User: The target is a DUF2255 family protein from Limosilactobacillus.

Target sequence: MRWAKKEIEQINTTQVIHNKPLNNDNTFFEERPIWVVAFTNRLFVRAELGIETKWYKKCIANGGVIDVLGQSYHVIYVPVTNPQTIKCVTQKYLDKYHWQLPIKLMISRNVENSTLELIKK

Starting binder sequence: MKLQTDEDLKKFIYEELVEAIKDRGVDPKTQAEIFFEVLKENIEEARKKGMSDEEIAELLRKNIKEALAVQ

Modelled complex:
Amino acid sequence: MRWAKKEIEQINTTQVIHNKPLNNDNTFFEERPIWVVAFTNRLFVRAELGIETKWYKKCIANGGVIDVLGQSYHVIYVPVTNPQTIKCVTQKYLDKYHWQLPIKLMISRNVENSTLELIKK
Amino acid sequence: MKLQTDEDLKKFIYEELVEAIKDRGVDPKTQAEIFFEVLKENIEEARKKGMSDEEIAELLRKNIKEALAVQ
């Protein structure tokens, strides 16, 4: 399901979304704040500690829920492999989170490889 | 405390990270090396500005805490 333009505008105004990956029994693994960026009405996240993190693996395996400004969205997480898309997402992180220390981690090659697209279920 | 060598800095960063990330599925030693490489230029600039090892330690604690607040 496509993101509505209004949803993208709202999500892009927040510093974080609350990410709730599912376990395979449909309980929540955790709820943590993560950064989010938008590009061409698509949403993307990255794992600051890379693809070996438990939440990254849970997201790919089981999907999850994101909470944004009092709204909840069921999503699937699709790894992004297209190098040009990854570069565009890196630029969106730089535009949105300029001068914050985590940005240097988020644009590193190790973390770029963890780019996930959020697709509404 | 002494934070003059790359190994001193990596050890300090490791000690600041390990309890927060040890259960997240990553190797804390590897993550400390990554954090060191990311912060290396900031540390060099701090030294050029005359910051002491204690001032650098506080800078690192602050930056690591901020990075760990958003996962």

Advisor: Every structure and binding outcome discussed here is a computational prediction, not a measurement.

User: What does Gln71→Ile do at the binder's C-terminus?

Advisor: It is predicted to be advantageous and becomes the incumbent. Gln71 lay against target Arg32 and made a backbone hydrogen bond with Pro33. Ile71 instead packs against target Leu49, its backbone bonding to Trp55. Pairing two hydrophobic side chains plausibly helps, though binder Arg24 also gains a salt bridge to target Glu30.

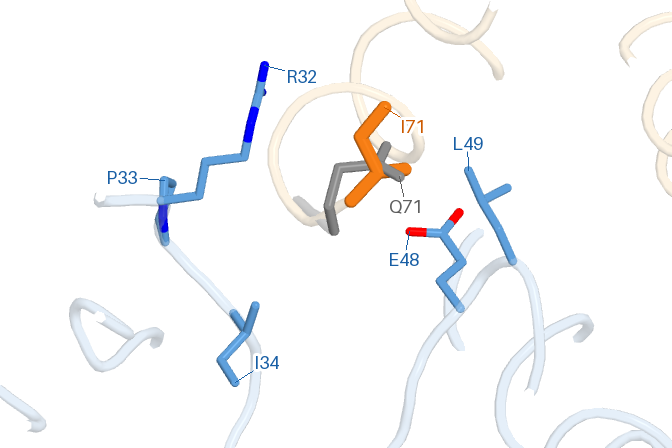
Gln71→Ile near target Arg32, Pro33 and Leu49, with the old side chain gray, the new one orange and target residues blue. These views use one predicted model apiece and draw its polar contacts as dashes; a bond that most other predictions lack is treated as absent in the text.

User: And Leu3→Val with Arg24→Glu, both in loops?

Advisor: The pair is a predicted gain, and both carry forward. Position 3 makes no lasting target contact. Arg24 paired with target Glu30 but sat near the positive Arg32; Glu24 reverses this, bridging to Arg32 while sitting near Glu30. Its backbone bond to target Lys54 persists. The charge swap is the likelier cause, but is not isolated.

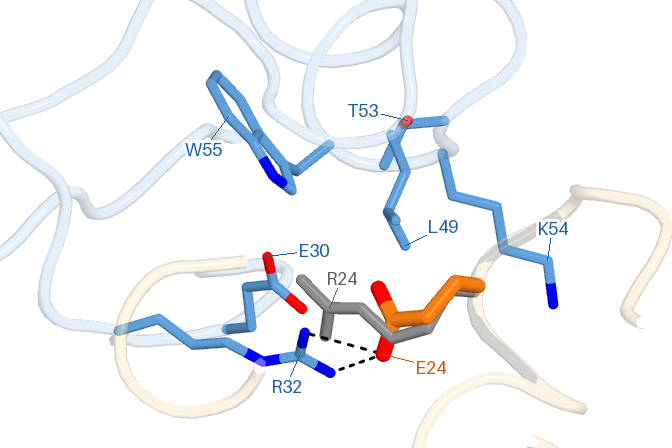
Arg24→Glu beside target Glu30, Arg32 and Lys54.

User: What about Glu24→Ile?

Advisor: A large loss is predicted. The mutant has no reliable docked arrangement, so its contacts cannot be read. Isoleucine cannot form the salt bridge, and its branching near the backbone may disturb the loop.

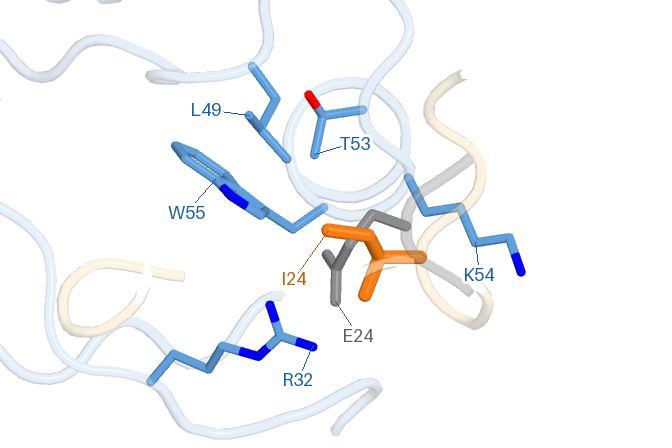
Glu24→Ile, overlaid on the incumbent's pose, near target Arg32, Leu49 and Lys54.

User: How does Glu66→Phe fare in helix 3?

Advisor: It is predicted to be severely damaging. Glu66 only grazed target Leu101 and Pro102, whereas the ring rests against both. However, binder Leu39 loses target Leu101, so the added bulk may displace existing packing.

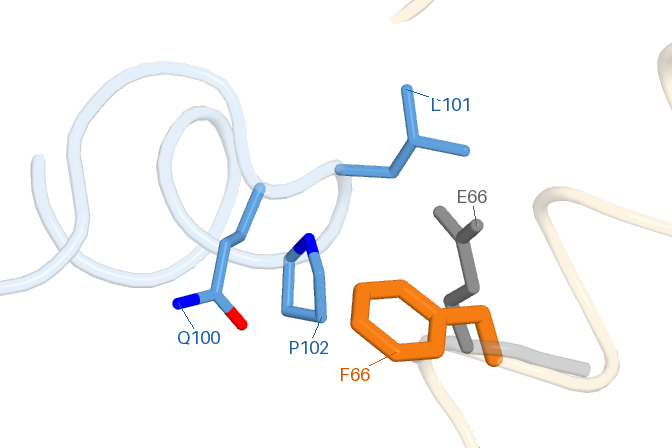
Glu66→Phe beside target Leu101 and Pro102.

User: And Glu24→Lys?

Advisor: That is a predicted loss. Contacts with target Leu49 and Lys54 survive, but the salt bridge to Arg32 gives way to neighboring positive charges, which probably repel.

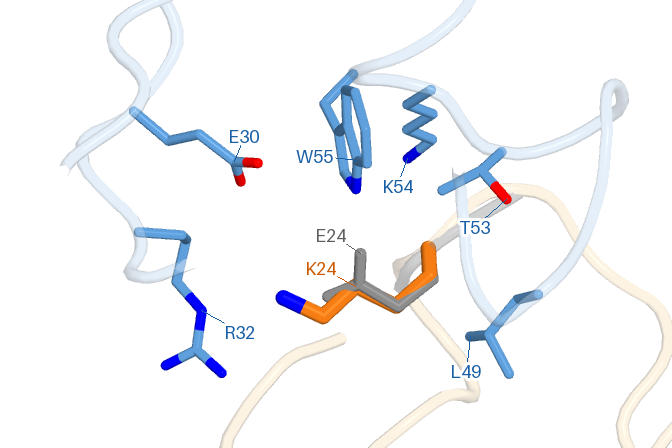
Glu24→Lys near target Glu30, Arg32 and Lys54.

User: What if Glu24→Arg and Ile71→Gln restore those starting residues?

Advisor: Together they are predicted to be very damaging. Arg24 again sits near target Arg32, and Gln71 returns to Pro33, with neither packing against Leu49. This fits both earlier gains arising at these positions.

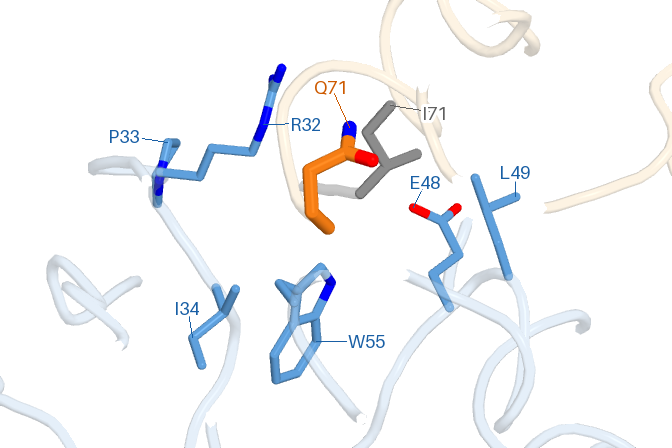
Ile71→Gln among target Pro33, Leu49 and Trp55.

User: What happens with Glu66→Trp?

Advisor: The predicted loss is large. Tryptophan settles against target Pro102, previously just brushed by Glu66, while binder Val70 loses that same proline. The ring may be competing with its neighbor.

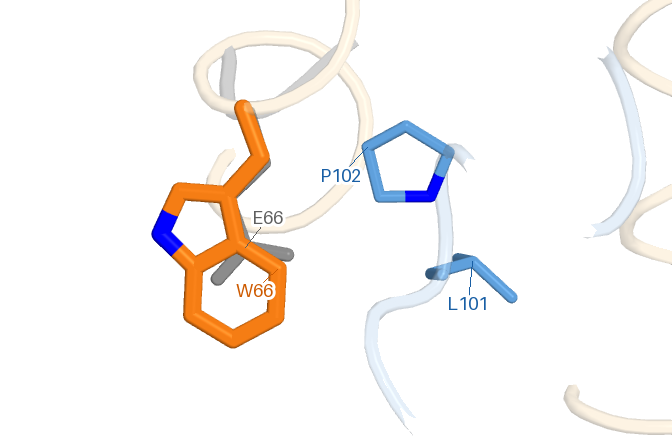
Glu66→Trp beside target Leu101 and Pro102.

User: How about Asn42→Gln in helix 2 with Ala67→Leu in helix 3?

Advisor: This mutant is predicted to be advantageous and takes over as incumbent. Ala67 scarcely reached the target; Leu67 nestles against its Leu101, Pro102 and Leu105, and binder Glu66 now hydrogen-bonds to the backbone of target Leu101. Gln42 gives up Asn42's hydrogen bond to target Lys104. Filling the hydrophobic patch seems the likelier benefit, though neither mutation is tested alone.

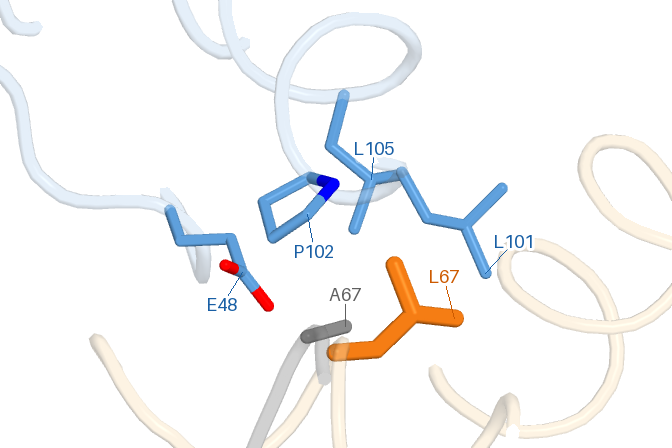
Ala67→Leu against target Leu101, Pro102 and Leu105.

User: And Leu39→Phe with Asn63→Met, in the same two helices?

Advisor: They give a heavy predicted loss. Position 39 shifts from target Leu101 to Lys104, while Met63 stays on Leu101. Binder Leu67 loses target Leu101 and Pro102, suggesting that one or both larger residues unseat it.

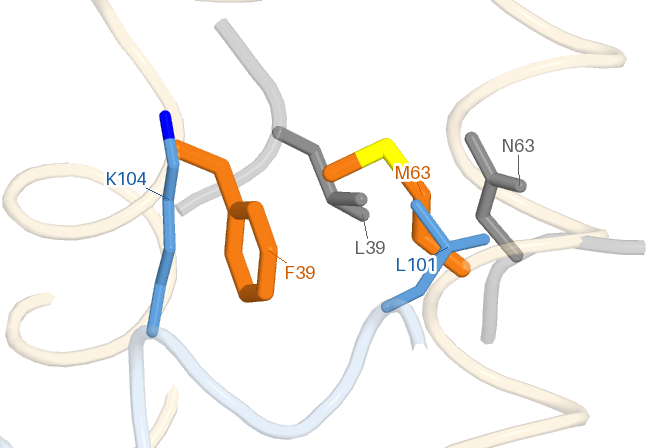
Leu39→Phe and Asn63→Met near target Leu101 and Lys104.

User: What about Glu24→Gln with Phe35→Met in helix 2?

Advisor: They are predicted to be tolerated, leaving the incumbent in place. Gln24 keeps the backbone bond to target Lys54 without the salt bridge, and Met35 lets go of target Leu105. Binder Gln31 regains a hydrogen bond to target Leu49's backbone, which may compensate. The salt bridge appears dispensable here.

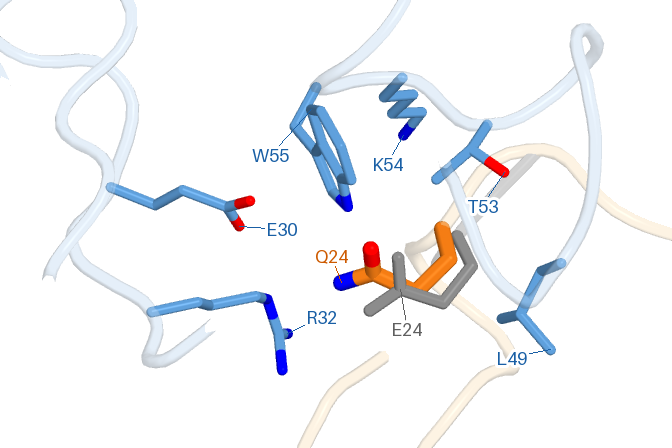
Glu24→Gln near target Glu30, Arg32 and Lys54.

User: Next, Leu39→Arg with Ile71→Phe?

Advisor: The combination is predicted to be severely damaging, with no trustworthy binding geometry. Leu39 and Ile71 contacted target Leu101 and Leu49, respectively. A charge at the first site or a rigid ring at the second could be responsible.

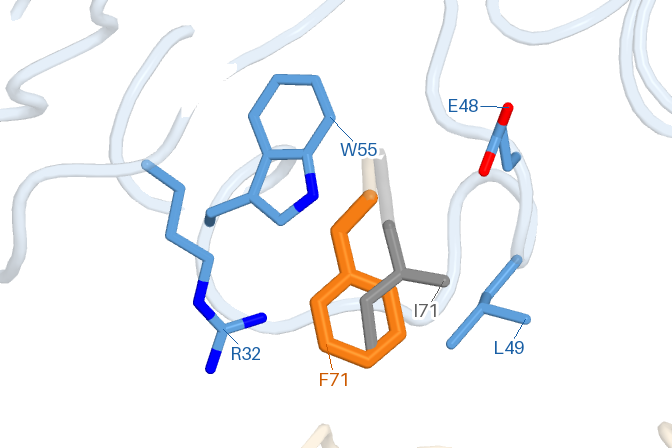
Ile71→Phe near target Leu49 and Trp55.

User: Does Ile21→Val in helix 1 matter?

Advisor: It is predicted to be neutral, so Ile21 stays. Valine still reaches target Leu49, suggesting that the extra carbon contributes little.

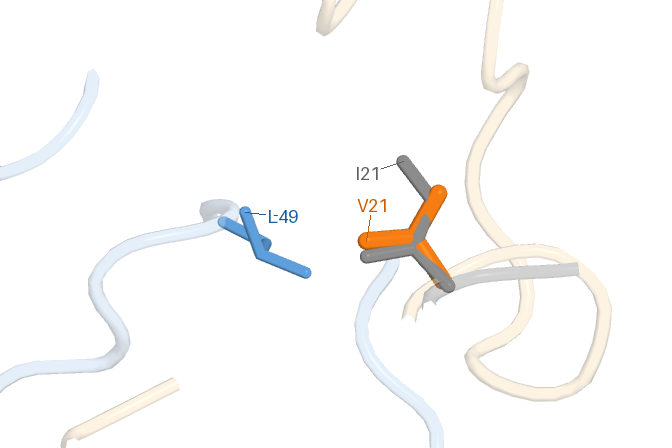
Ile21→Val beside target Leu49.

User: And Glu24→Ala with Ile34→Met in helix 2?

Advisor: These are predicted to be tolerated, but are not kept. Ala24 loses the side-chain contacts yet preserves the backbone bond to target Lys54, which may matter more. Position 34 remains peripheral, skimming target Asn110 instead of Leu105.

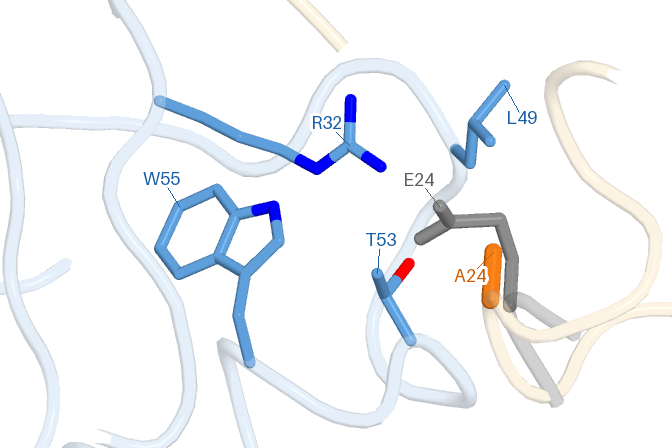
Glu24→Ala near target Arg32 and Leu49.

User: What do Glu66→Ile and Leu67→Ile do together?

Advisor: They bring a large predicted loss. Ile66 keeps target Pro102 but cannot hydrogen-bond to Leu101, and Ile67 no longer reaches target Leu105. Isoleucine also suits helices less well than leucine, so either mutation could contribute.

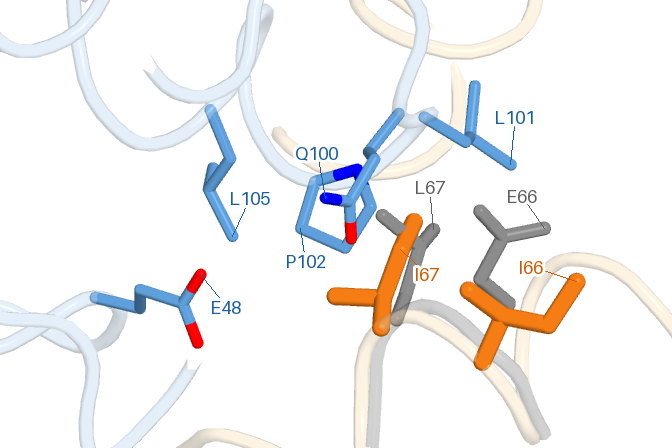
Glu66→Ile and Leu67→Ile near target Leu101, Pro102 and Leu105.

User: How about Glu66→Lys with Ile71→Met?

Advisor: Little change is predicted, and the incumbent stands. Met71 reproduces isoleucine's contacts with target Leu49 and Trp55. Lys66 drops the hydrogen bond to target Leu101 and hardly meets Pro102, so that bond seems optional in this mutant.

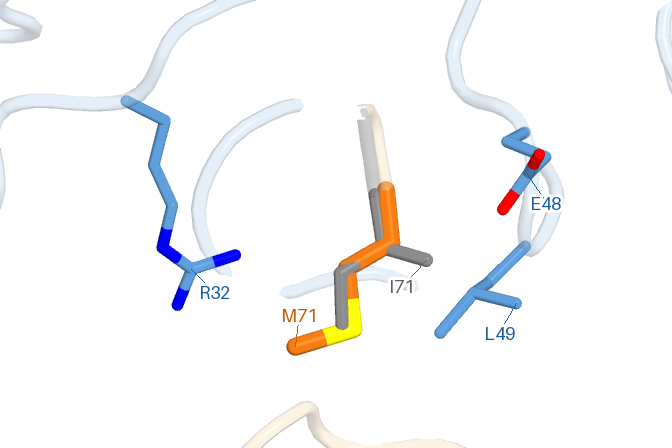
Ile71→Met near target Glu48 and Leu49.

User: And Glu66→Leu alone?

Advisor: It is predicted to be highly damaging. Leucine loses the hydrogen bond and packing, only skimming target Gln100 and Leu101. The lysine mutant lost these too, so contacts alone do not explain it; this position may simply prefer a charged, water-friendly side chain.

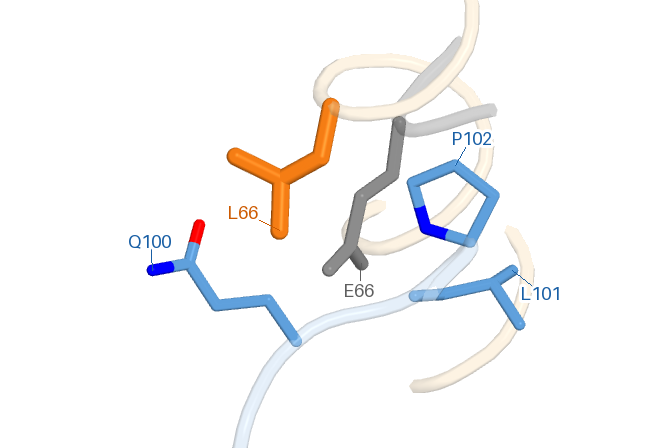
Glu66→Leu near target Gln100, Leu101 and Pro102.

User: What about Glu24→Asn with Val26→Phe in the same loop?

Advisor: A major loss is predicted, and no dependable complex emerges. Val26 fitted against target Leu49 and Glu52, where a ring may be too large. Since glutamine and alanine were accepted at 24, Phe26 is the stronger suspect, though unproven.

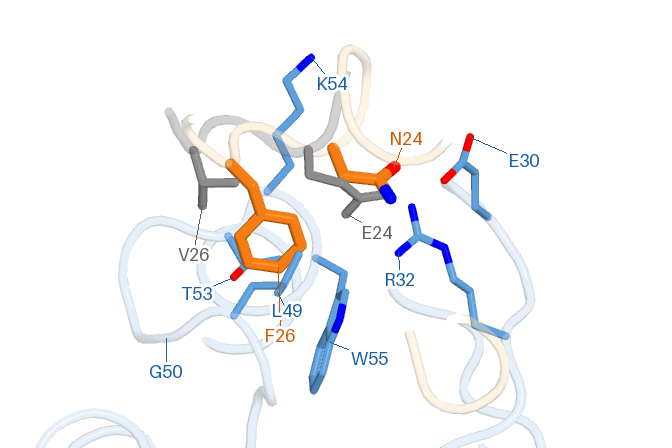
Glu24→Asn and Val26→Phe, overlaid on the incumbent's pose, near target Arg32, Leu49 and Lys54.

User: How does Val38→Trp fare in helix 2?

Advisor: It is predicted to be strongly damaging. Tryptophan contacts target Lys104 and Leu105, as valine did, but binder Leu39 loses target Leu101. The ring may prop the helix away from the surface.

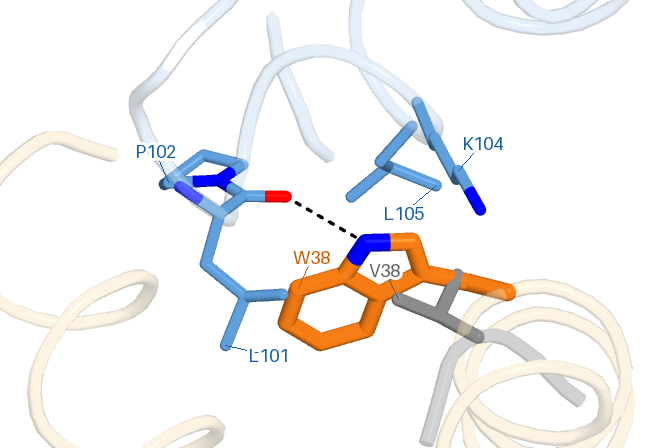
Val38→Trp near target Leu101, Lys104 and Leu105.

User: And Phe35→Ile with Leu67→Thr?

Advisor: This is a large predicted loss. Ile35 retains target Leu105, but the short, polar Thr67 largely withdraws from the patch leucine filled. Binder Leu39 and Val70 also lose target Leu101 and Pro102, respectively. Thr67 looks the likelier cause, though Ile35 may contribute.

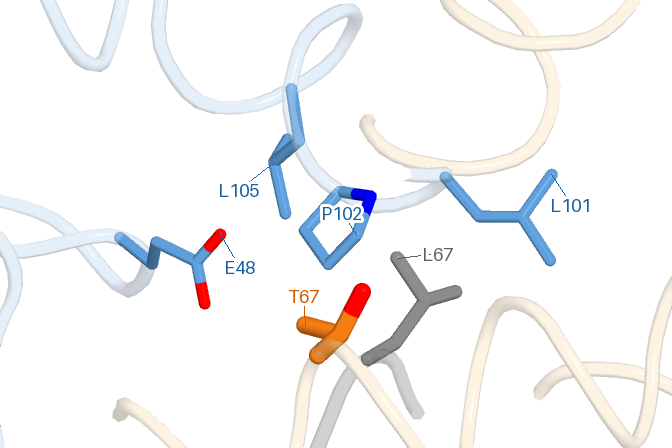
Leu67→Thr near target Leu101, Pro102 and Leu105.

User: Which design comes out best overall?

Advisor: The incumbent carrying Leu3→Val, Arg24→Glu, Asn42→Gln, Ala67→Leu and Gln71→Ile. It is a large predicted gain over the start, with a confidently modelled interface.

Final sequence: MKVQTDEDLKKFIYEELVEAIKDEGVDPKTQAEIFFEVLKEQIEEARKKGMSDEEIAELLRKNIKELLAVI

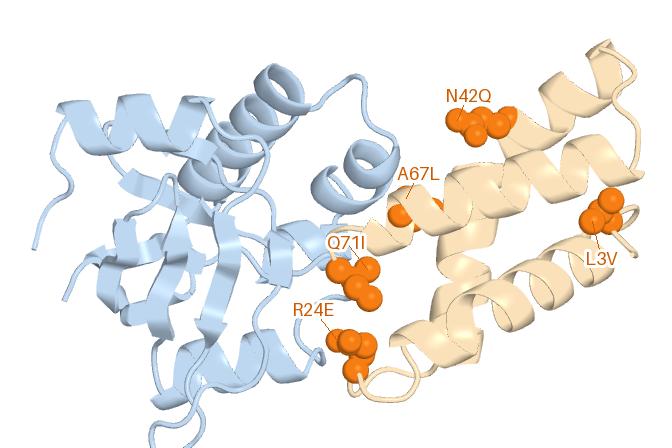
The final complex, target pale blue and binder pale orange, with side chains that differ from the start as orange spheres.

User: What does this target want from a binder?

Advisor: The predictions favor closely fitted hydrophobic packing at two sites. Target Leu49 gathers binder Ile21, Glu24, Val26, Gln31 and Ile71; valine also serves at 21, and methionine appears acceptable at 71. The target patch of Leu101, Pro102 and Leu105 takes binder Phe35, Val38, Leu39, Asn63, Leu67 and Val70, with leucine the best-supported choice at 67.

Binder positions 23 and 24 hold target Lys54 through backbone hydrogen bonds. At 24 the predictions favor glutamate near target Arg32, while glutamine and alanine are tolerated in paired mutants; avoid positive charge or isoleucine. At 66 they favor glutamate, or possibly lysine, over every hydrophobic residue tried.

Avoid adding aromatic bulk: it is predicted to be damaging alone at 38 and 66, and accompanies large predicted losses in paired mutants at 26, 39 and 71.